# Side-chain replacements in a minibinder against a bacterial nucleotidyltransferase domain

The starting design is a 63-residue minibinder that lays two helices against a bacterial polymerase beta nucleotidyltransferase domain-containing protein.

Target sequence: MKIKKYLINNDEKDKILESIKCILNSMPEIIFAYVHGSFLEPKGFGDIDIAVYLKDENFSDKIINYEIELEIKLEEKLKYPVDVRVLNFAPLSFQYQTIKSGILLVEKDGDRRVEFQTRTLDFYFDFAPFRKQYLKEVLRLGD

Starting design: DEDEEESEKEIIFKRLLDLLTEIINKILPAIKVDDSEWQYEIKMFLKGKVKDLLKIFKEFLRQ

The two are predicted to dock like this:
Amino acid sequence: MKIKKYLINNDEKDKILESIKCILNSMPEIIFAYVHGSFLEPKGFGDIDIAVYLKDENFSDKIINYEIELEIKLEEKLKYPVDVRVLNFAPLSFQYQTIKSGILLVEKDGDRRVEFQTRTLDFYFDFAPFRKQYLKEVLRLGD
Amino acid sequence: DEDEEESEKEIIFKRLLDLLTEIINKILPAIKVDDSEWQYEIKMFLKGKVKDLLKIFKEFLRQ
Repeated sequence: MKIKKYLINNDEKDKILESIKCILNSMPEIIFAYVHGSFLEPKGFGDIDIAVYLKDENFSDKIINYEIELEIKLEEKLKYPVDVRVLNFAPLSFQYQTIKSGILLVEKDGDRRVEFQTRTLDFYFDFAPFRKQYLKEVLRLGD
Repeated sequence: DEDEEESEKEIIFKRLLDLLTEIINKILPAIKVDDSEWQYEIKMFLKGKVKDLLKIFKEFLRQ
């Protein structure tokens, strides 16, 4: 549970984003990345949420390792809590929310980023009615 | 020797990271949560706890 919220001005937020951009650009396995979540909002944030898309599809068993190592690396540089999530295998709803409300911070391969965005939007809107129906049934059972 | 000691600490840290994350990857499917978003949220919660433990261990190694 995050207890502490940080309130910093836009100039400091911009410096933080430039530092993240430099670090992620130096990592050849990252082909694009977003910043998202409360860091983008004016009312303060508990952590810096970052979503990355990786080049290699063979990472599935090591995704958690990668996320933790990158979080620690970024936290040591930035001095704020960081949450890193790999987009490649995240749930569709997370992928959609990242595209919808996040800001593209790194883009090394624009064609692959556009392909990811297009595919995510296509799948999300095709499944939206079924997802609503499923959640309604789960919530009835949770009562 | 300082470089060698730091290399040994990094190896130990990486082995502990591998062990703890392997536990997550093997335990989570056994819980049998049908909702993939719920399973992902549990995984992210466990990831946070593993990170907390690793940070404590890393601080211990500096002493």

Both binder helices meet a target helix bearing Ile64, Ile68 and Ile72, and several binder lysines pair with the surrounding glutamates. The second binder helix also reaches the target's strand around Arg85 and loop at Pro91. All structures and changes in binding are computed, and none has been checked by measurement.

Each round modifies the reference, the best design up to that point. Replacements are always in the binder, and target residues are identified as such.

Round 1. Given V50I/L54Y/R62V, predicted binding drops. Ile50 rests on target Ile68 as the valine did, Tyr54 trades a marginal contact there for packing on target Ile72, and position 62 stays clear of the interface. Lys51 loses target Ile72, so the added bulk may merely rearrange the packing. The starting design remains the reference.

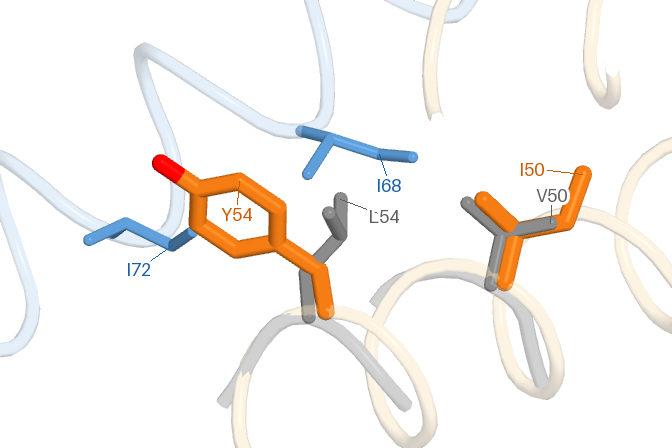
V50I and L54Y beside target Ile68 and Ile72, with old side chains in gray, new ones in orange and target residues in blue. These views use one predicted model apiece and draw its polar contacts as dashes; the text goes by what most predictions agree on, which may be fewer bonds.

Round 2. Once K14E/K47R is made, the binder is expected to grip more loosely than the reference, which is kept. Arg47 reproduces the lysine's contacts, including salt bridges to target Glu67, Glu71 and Asp83. The likelier cause is Glu14, which turns a salt bridge with target Glu69 into an encounter between like charges.

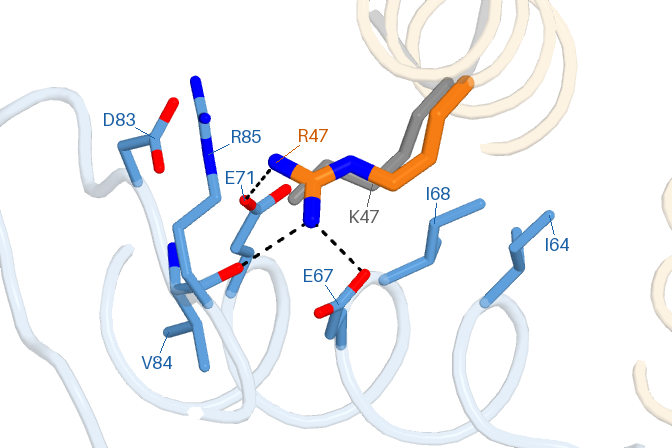
K47R among target Glu67, Glu71, Asp83 and Arg85.

Round 3. According to the structural model, E22N/D35S increases binding, and the variant becomes the reference. Neither position touches the target steadily before or after, although Ile24 now packs on target Ile64. Removing two negative charges may suit this acidic site, but the explanation is tentative.

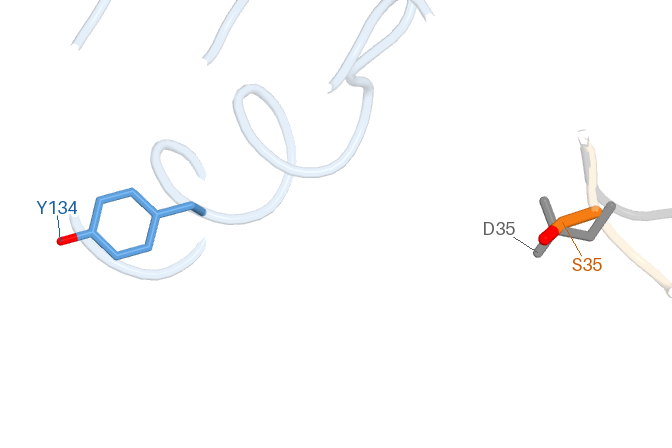
D35S with target Tyr134.

Round 4. Predicted affinity after T21S/P29A/E37D stands above that of the reference, and all three are carried forward. Ser21 keeps the hydrogen bond to target Asn65 and the packing on target Ile64, though it no longer packs on the asparagine. The shorter Asp37 still bonds to target Ser93, while Asn25 loses its bond to the backbone of target Asp61. These contacts do not explain the gain; exchanging proline for alanine, away from the target, may steady the first helix.

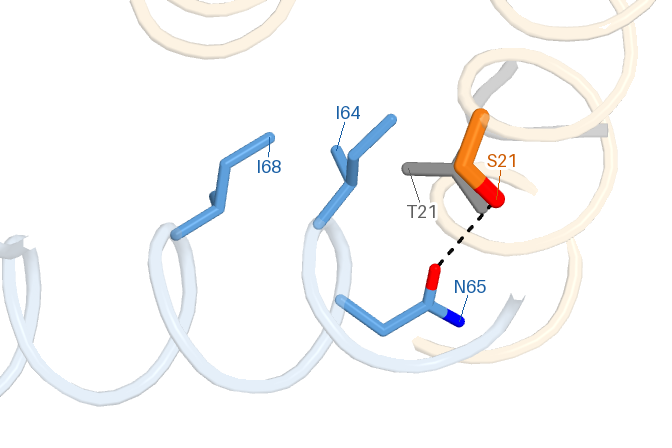
T21S beside target Ile64, Asn65 and Ile68.

Round 5. With I23Q/I24V, computed binding stays about level, leaving the reference unchanged. Position 23 makes no steady contact, and the smaller Val24 still reaches target Ile64. Lys51 and Lys55 lose their packing on target Ile72 at little apparent cost.

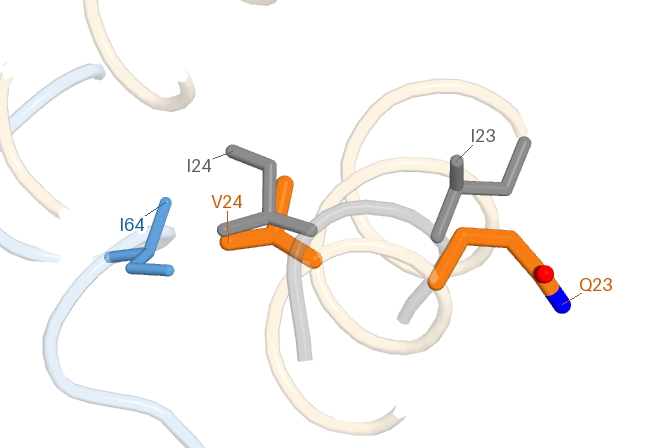
I24V and I23Q with target Ile64.

Round 6. After K26A/Q39Y, the binder is predicted to hold far more loosely, and the pair is discarded. The variant cannot be placed reliably on the target. Neither original residue has a steady partner there, so the known contacts offer no explanation.

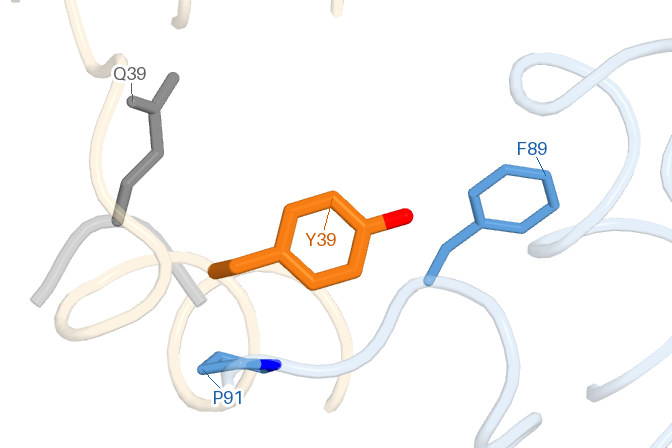
Q39Y, laid onto the reference pose, with target Phe89 and Pro91.

Round 7. In the model, D3E/S36E/K49I decreases binding and is not retained. Positions 3 and 49 remain off the interface, while Glu36 packs on target Pro91, which the serine only grazed. Despite gains elsewhere, including a salt bridge from Lys43 to target Glu67, Tyr40 leaves target Ala90 and Pro91, and Asp37 loses target Ser93. Loosening at this end of the site plausibly outweighs the gains.

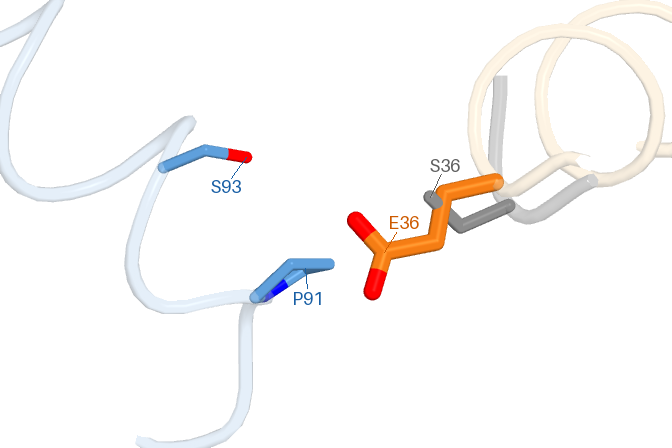
S36E near target Pro91 and Ser93, with the old binder laid onto the new pose.

Round 8. Expected affinity after I24L/M44I/K47Y falls far below that of the reference, which stays. No dependable pose emerges. In the reference, Ile24 and Met44 pack on target Ile64 and Arg85 respectively, and Lys47 pairs with three target acids and bonds to the backbone of target Val84. Tyrosine cannot supply that positive charge, making it the leading suspect, though its effect is not isolated.

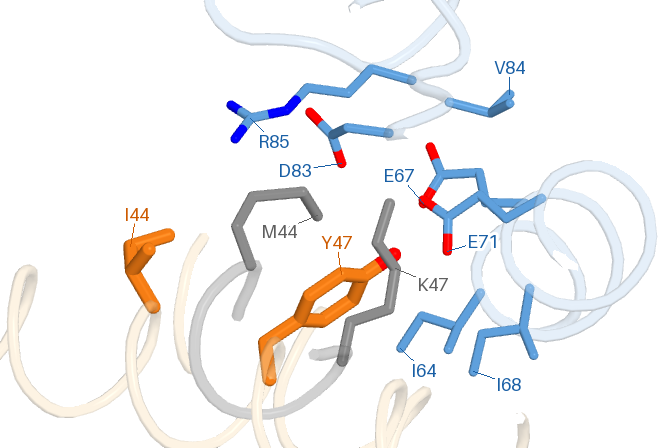
K47Y and M44I, laid onto the reference pose, near target Glu67, Glu71, Asp83 and Arg85.

Round 9. Modelled binding drops sharply with Y40P/K43R, and the reference is kept. Tyr40 covers target Arg85, Ala90, Pro91 and Phe94, whereas proline only brushes the arginine and may distort the helix. Arg43 gains a salt bridge to target Glu67 but approaches the like charge of target Arg85. The Asp37 bond to target Ser93 also disappears.

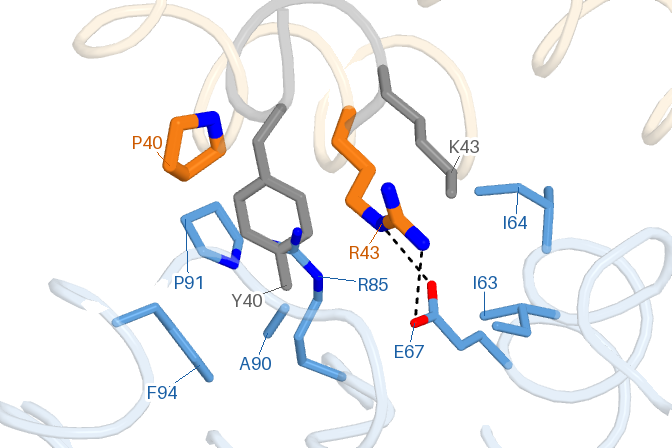
K43R and Y40P with target Glu67, Arg85, Pro91 and Phe94.

Round 10. Once F13I/S21V/K43Q is made, the predicted grip roughly matches that of the reference, which is unchanged. Ile13 gives up the phenylalanine's contact with target Ile72, Val21 exchanges the hydrogen bond to target Asn65 for packing, and Gln43 still lies on target Ile64. Neither that bond nor a positive charge at position 43 seems essential.

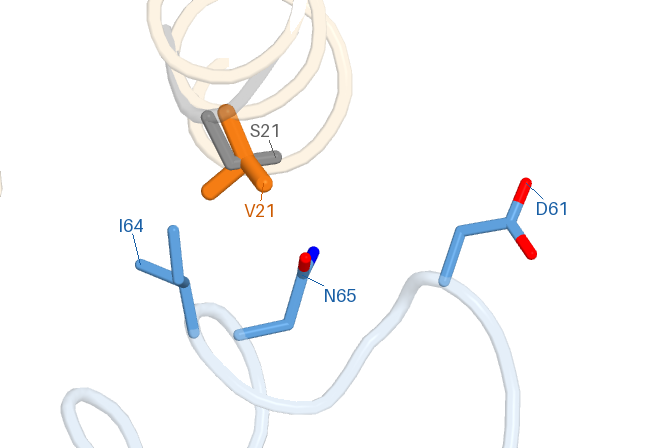
S21V beside target Asp61, Ile64 and Asn65.

Round 11. According to the model, K14A/L17Y/K51Y greatly decreases binding, so it is set aside. The complex has no trustworthy pose. The replacements remove the lysines that pair with target Glu69, Glu71 and Glu75, and put a bulky ring where leucine fits against target Ile68. Any of them could be responsible.

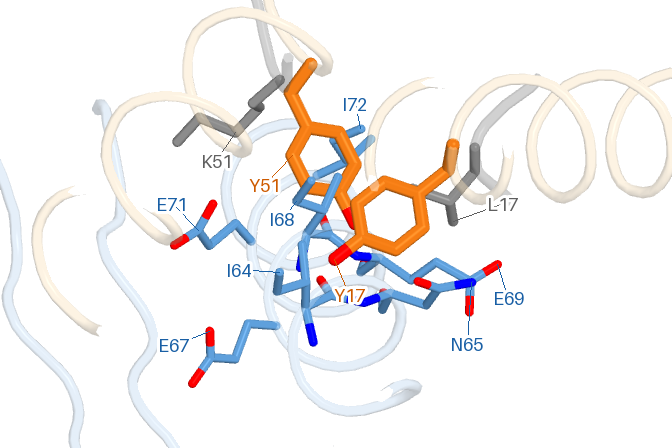
K51Y and L17Y, laid onto the reference pose, near target Ile68, Glu69, Glu71 and Ile72.

Round 12. Computed affinity after L17Q/D18N lies below that of the reference, and neither is adopted. Gln17 adds hydrogen bonds to target Glu69 and the backbone of target Asn65, but loses target Ile68. Asn18 retains its bond to target Asn65 while forfeiting the salt bridge with target Lys62. The new bonds apparently fail to repay the lost nonpolar contact and charge pair.

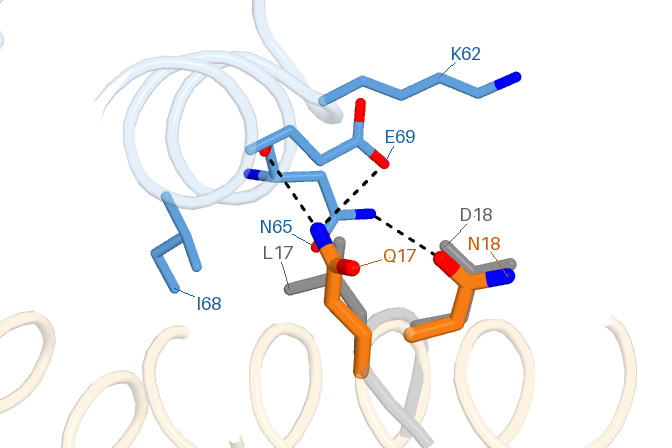
L17Q and D18N with target Lys62, Asn65, Ile68 and Glu69.

Round 13. Given L19F/F45Y, predicted binding stays about level and the reference holds. Neither position has a steady target contact with either side chain, consistent with the lack of effect.

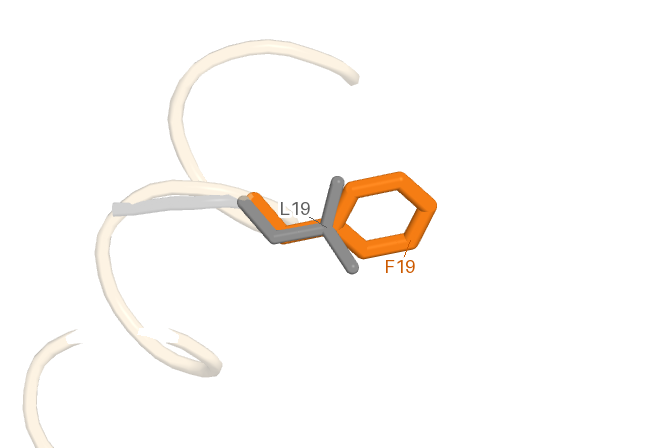
L19F, with no target residue close enough to be drawn.

Round 14. With K43E/K55R, the binder is expected to grip much more loosely, and the pair is dropped. Glu43 leaves target Ile64 and pairs with target Arg85, but sits near the like charge of target Glu67. Arg55 keeps neither the lysine's packing on target Ile72 nor its salt bridge to target Glu75. The Met44 contact with target Arg85 and the Asp37 bond to target Ser93 also vanish, suggesting a wider disturbance.

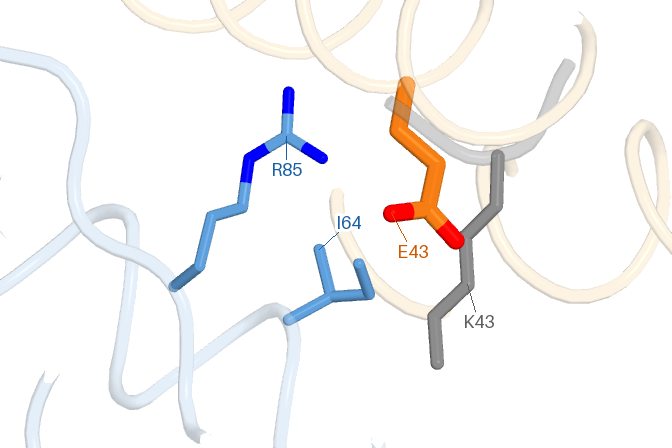
K43E with target Ile64 and Arg85.

Round 15. In the structural model, S36E/V50A/K55M increases binding, giving a new reference. Glu36 packs on target Pro91, and the smaller Ala50 only skims target Ile68. Met55 lacks the salt bridge to target Glu75 but keeps target Ile72, a natural partner for a nonpolar chain. Credit cannot be divided among the three, and the presence of S36E in round 7 shows that it does not guarantee a gain.

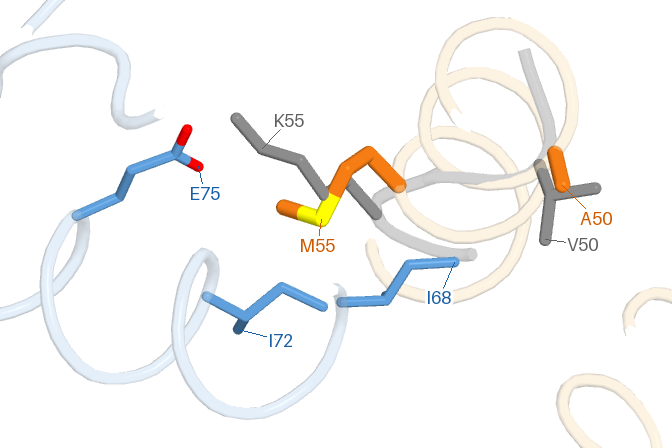
K55M and V50A beside target Ile68, Ile72 and Glu75.

Round 16. Predicted affinity after I42M/L53R stands far below that of the reference, which is retained. Neither position contacts the target steadily, yet Lys14 loses its packing on target Glu69 and Tyr40 loses target Phe94. An arginine in place of leucine may upset the binder's own fold, although the contacts cannot establish this.

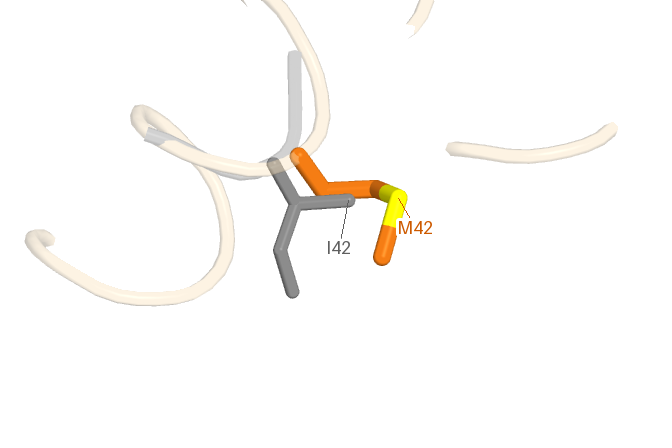
I42M, with no target residue within drawing range.

Round 17. Given A50K/D52E, modelled binding drops steeply, and the reference stays. Position 52 remains out of contact, while Lys50 packs on target Ile68 and bonds to target Asn65. However, Phe13 loses target Ile72 and Lys14 loses its salt bridge to target Glu69. The long, charged side chain may be displacing the first helix.

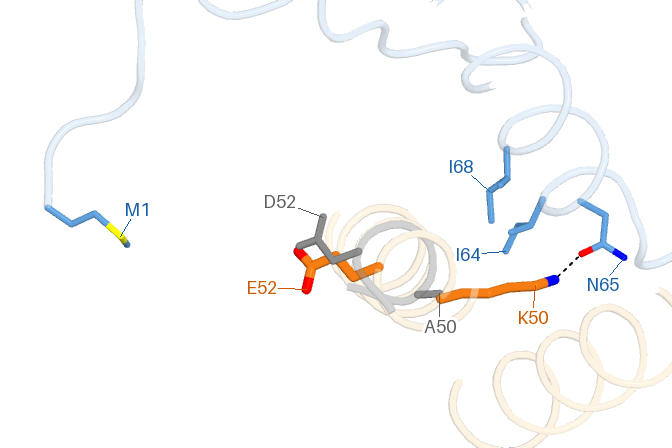
A50K and D52E with target Ile64, Asn65 and Ile68.

Round 18. Once I11A/N25M/D34E is made, the binder is predicted to hold about as tightly as the reference, so the replacements are not kept. Positions 11 and 34 have no steady target partner. Asn25 only skirts target Asp61 and Ile64, and methionine merely grazes the latter, so little changes at the interface.

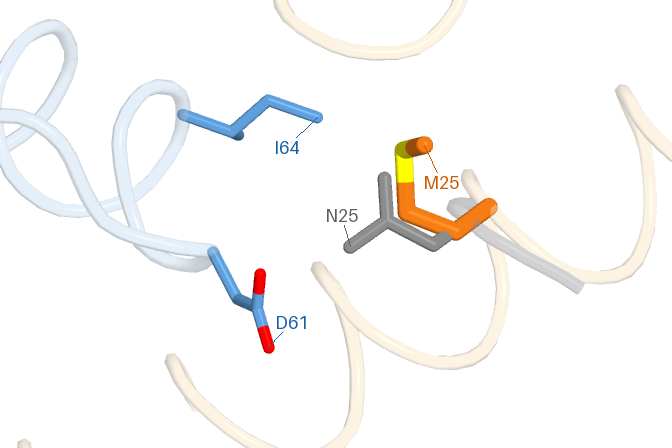
N25M near target Asp61 and Ile64.

The best design overall is that of round 15, which carries T21S/E22N/P29A/D35S/S36E/E37D/V50A/K55M. Its interface is modelled with confidence, and its predicted binding is far stronger than that of the starting design.

Final design: DEDEEESEKEIIFKRLLDLLSNIINKILAAIKVDSEDWQYEIKMFLKGKAKDLLMIFKEFLRQ

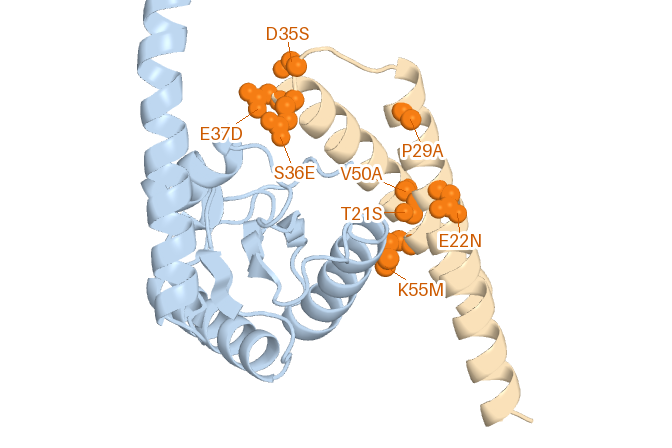
The final complex, with the target in pale blue, the binder in pale orange and side chains that differ from the start as orange spheres.

Because every round combines replacements, preferences at single positions remain inferences. The predictions favor a nonpolar centre, with binder Leu17 and Leu54 on target Ile68, Met55 on target Ile72 and a small residue at position 50. Around it they favor complementary charges: binder Lys14 against target Glu69, Lys47 against target Glu67 and Glu71, Lys51 against target Glu71 and Glu75, and Asp18 against target Lys62. At the other end of the site, they favor the ring of Tyr40 across target Arg85, Pro91 and Phe94, Met44 on that same arginine, and a hydrogen bond from position 37 to target Ser93.

Binder positions 13, 21, 24 and 25 appear more forgiving. The predictions argue against acids at positions 14 and 43, tyrosine in place of the central lysines, proline at position 40 and a long, charged side chain at position 50. They also discourage putting a charge in place of nonpolar residues such as Leu53, which may support the fold without touching the target.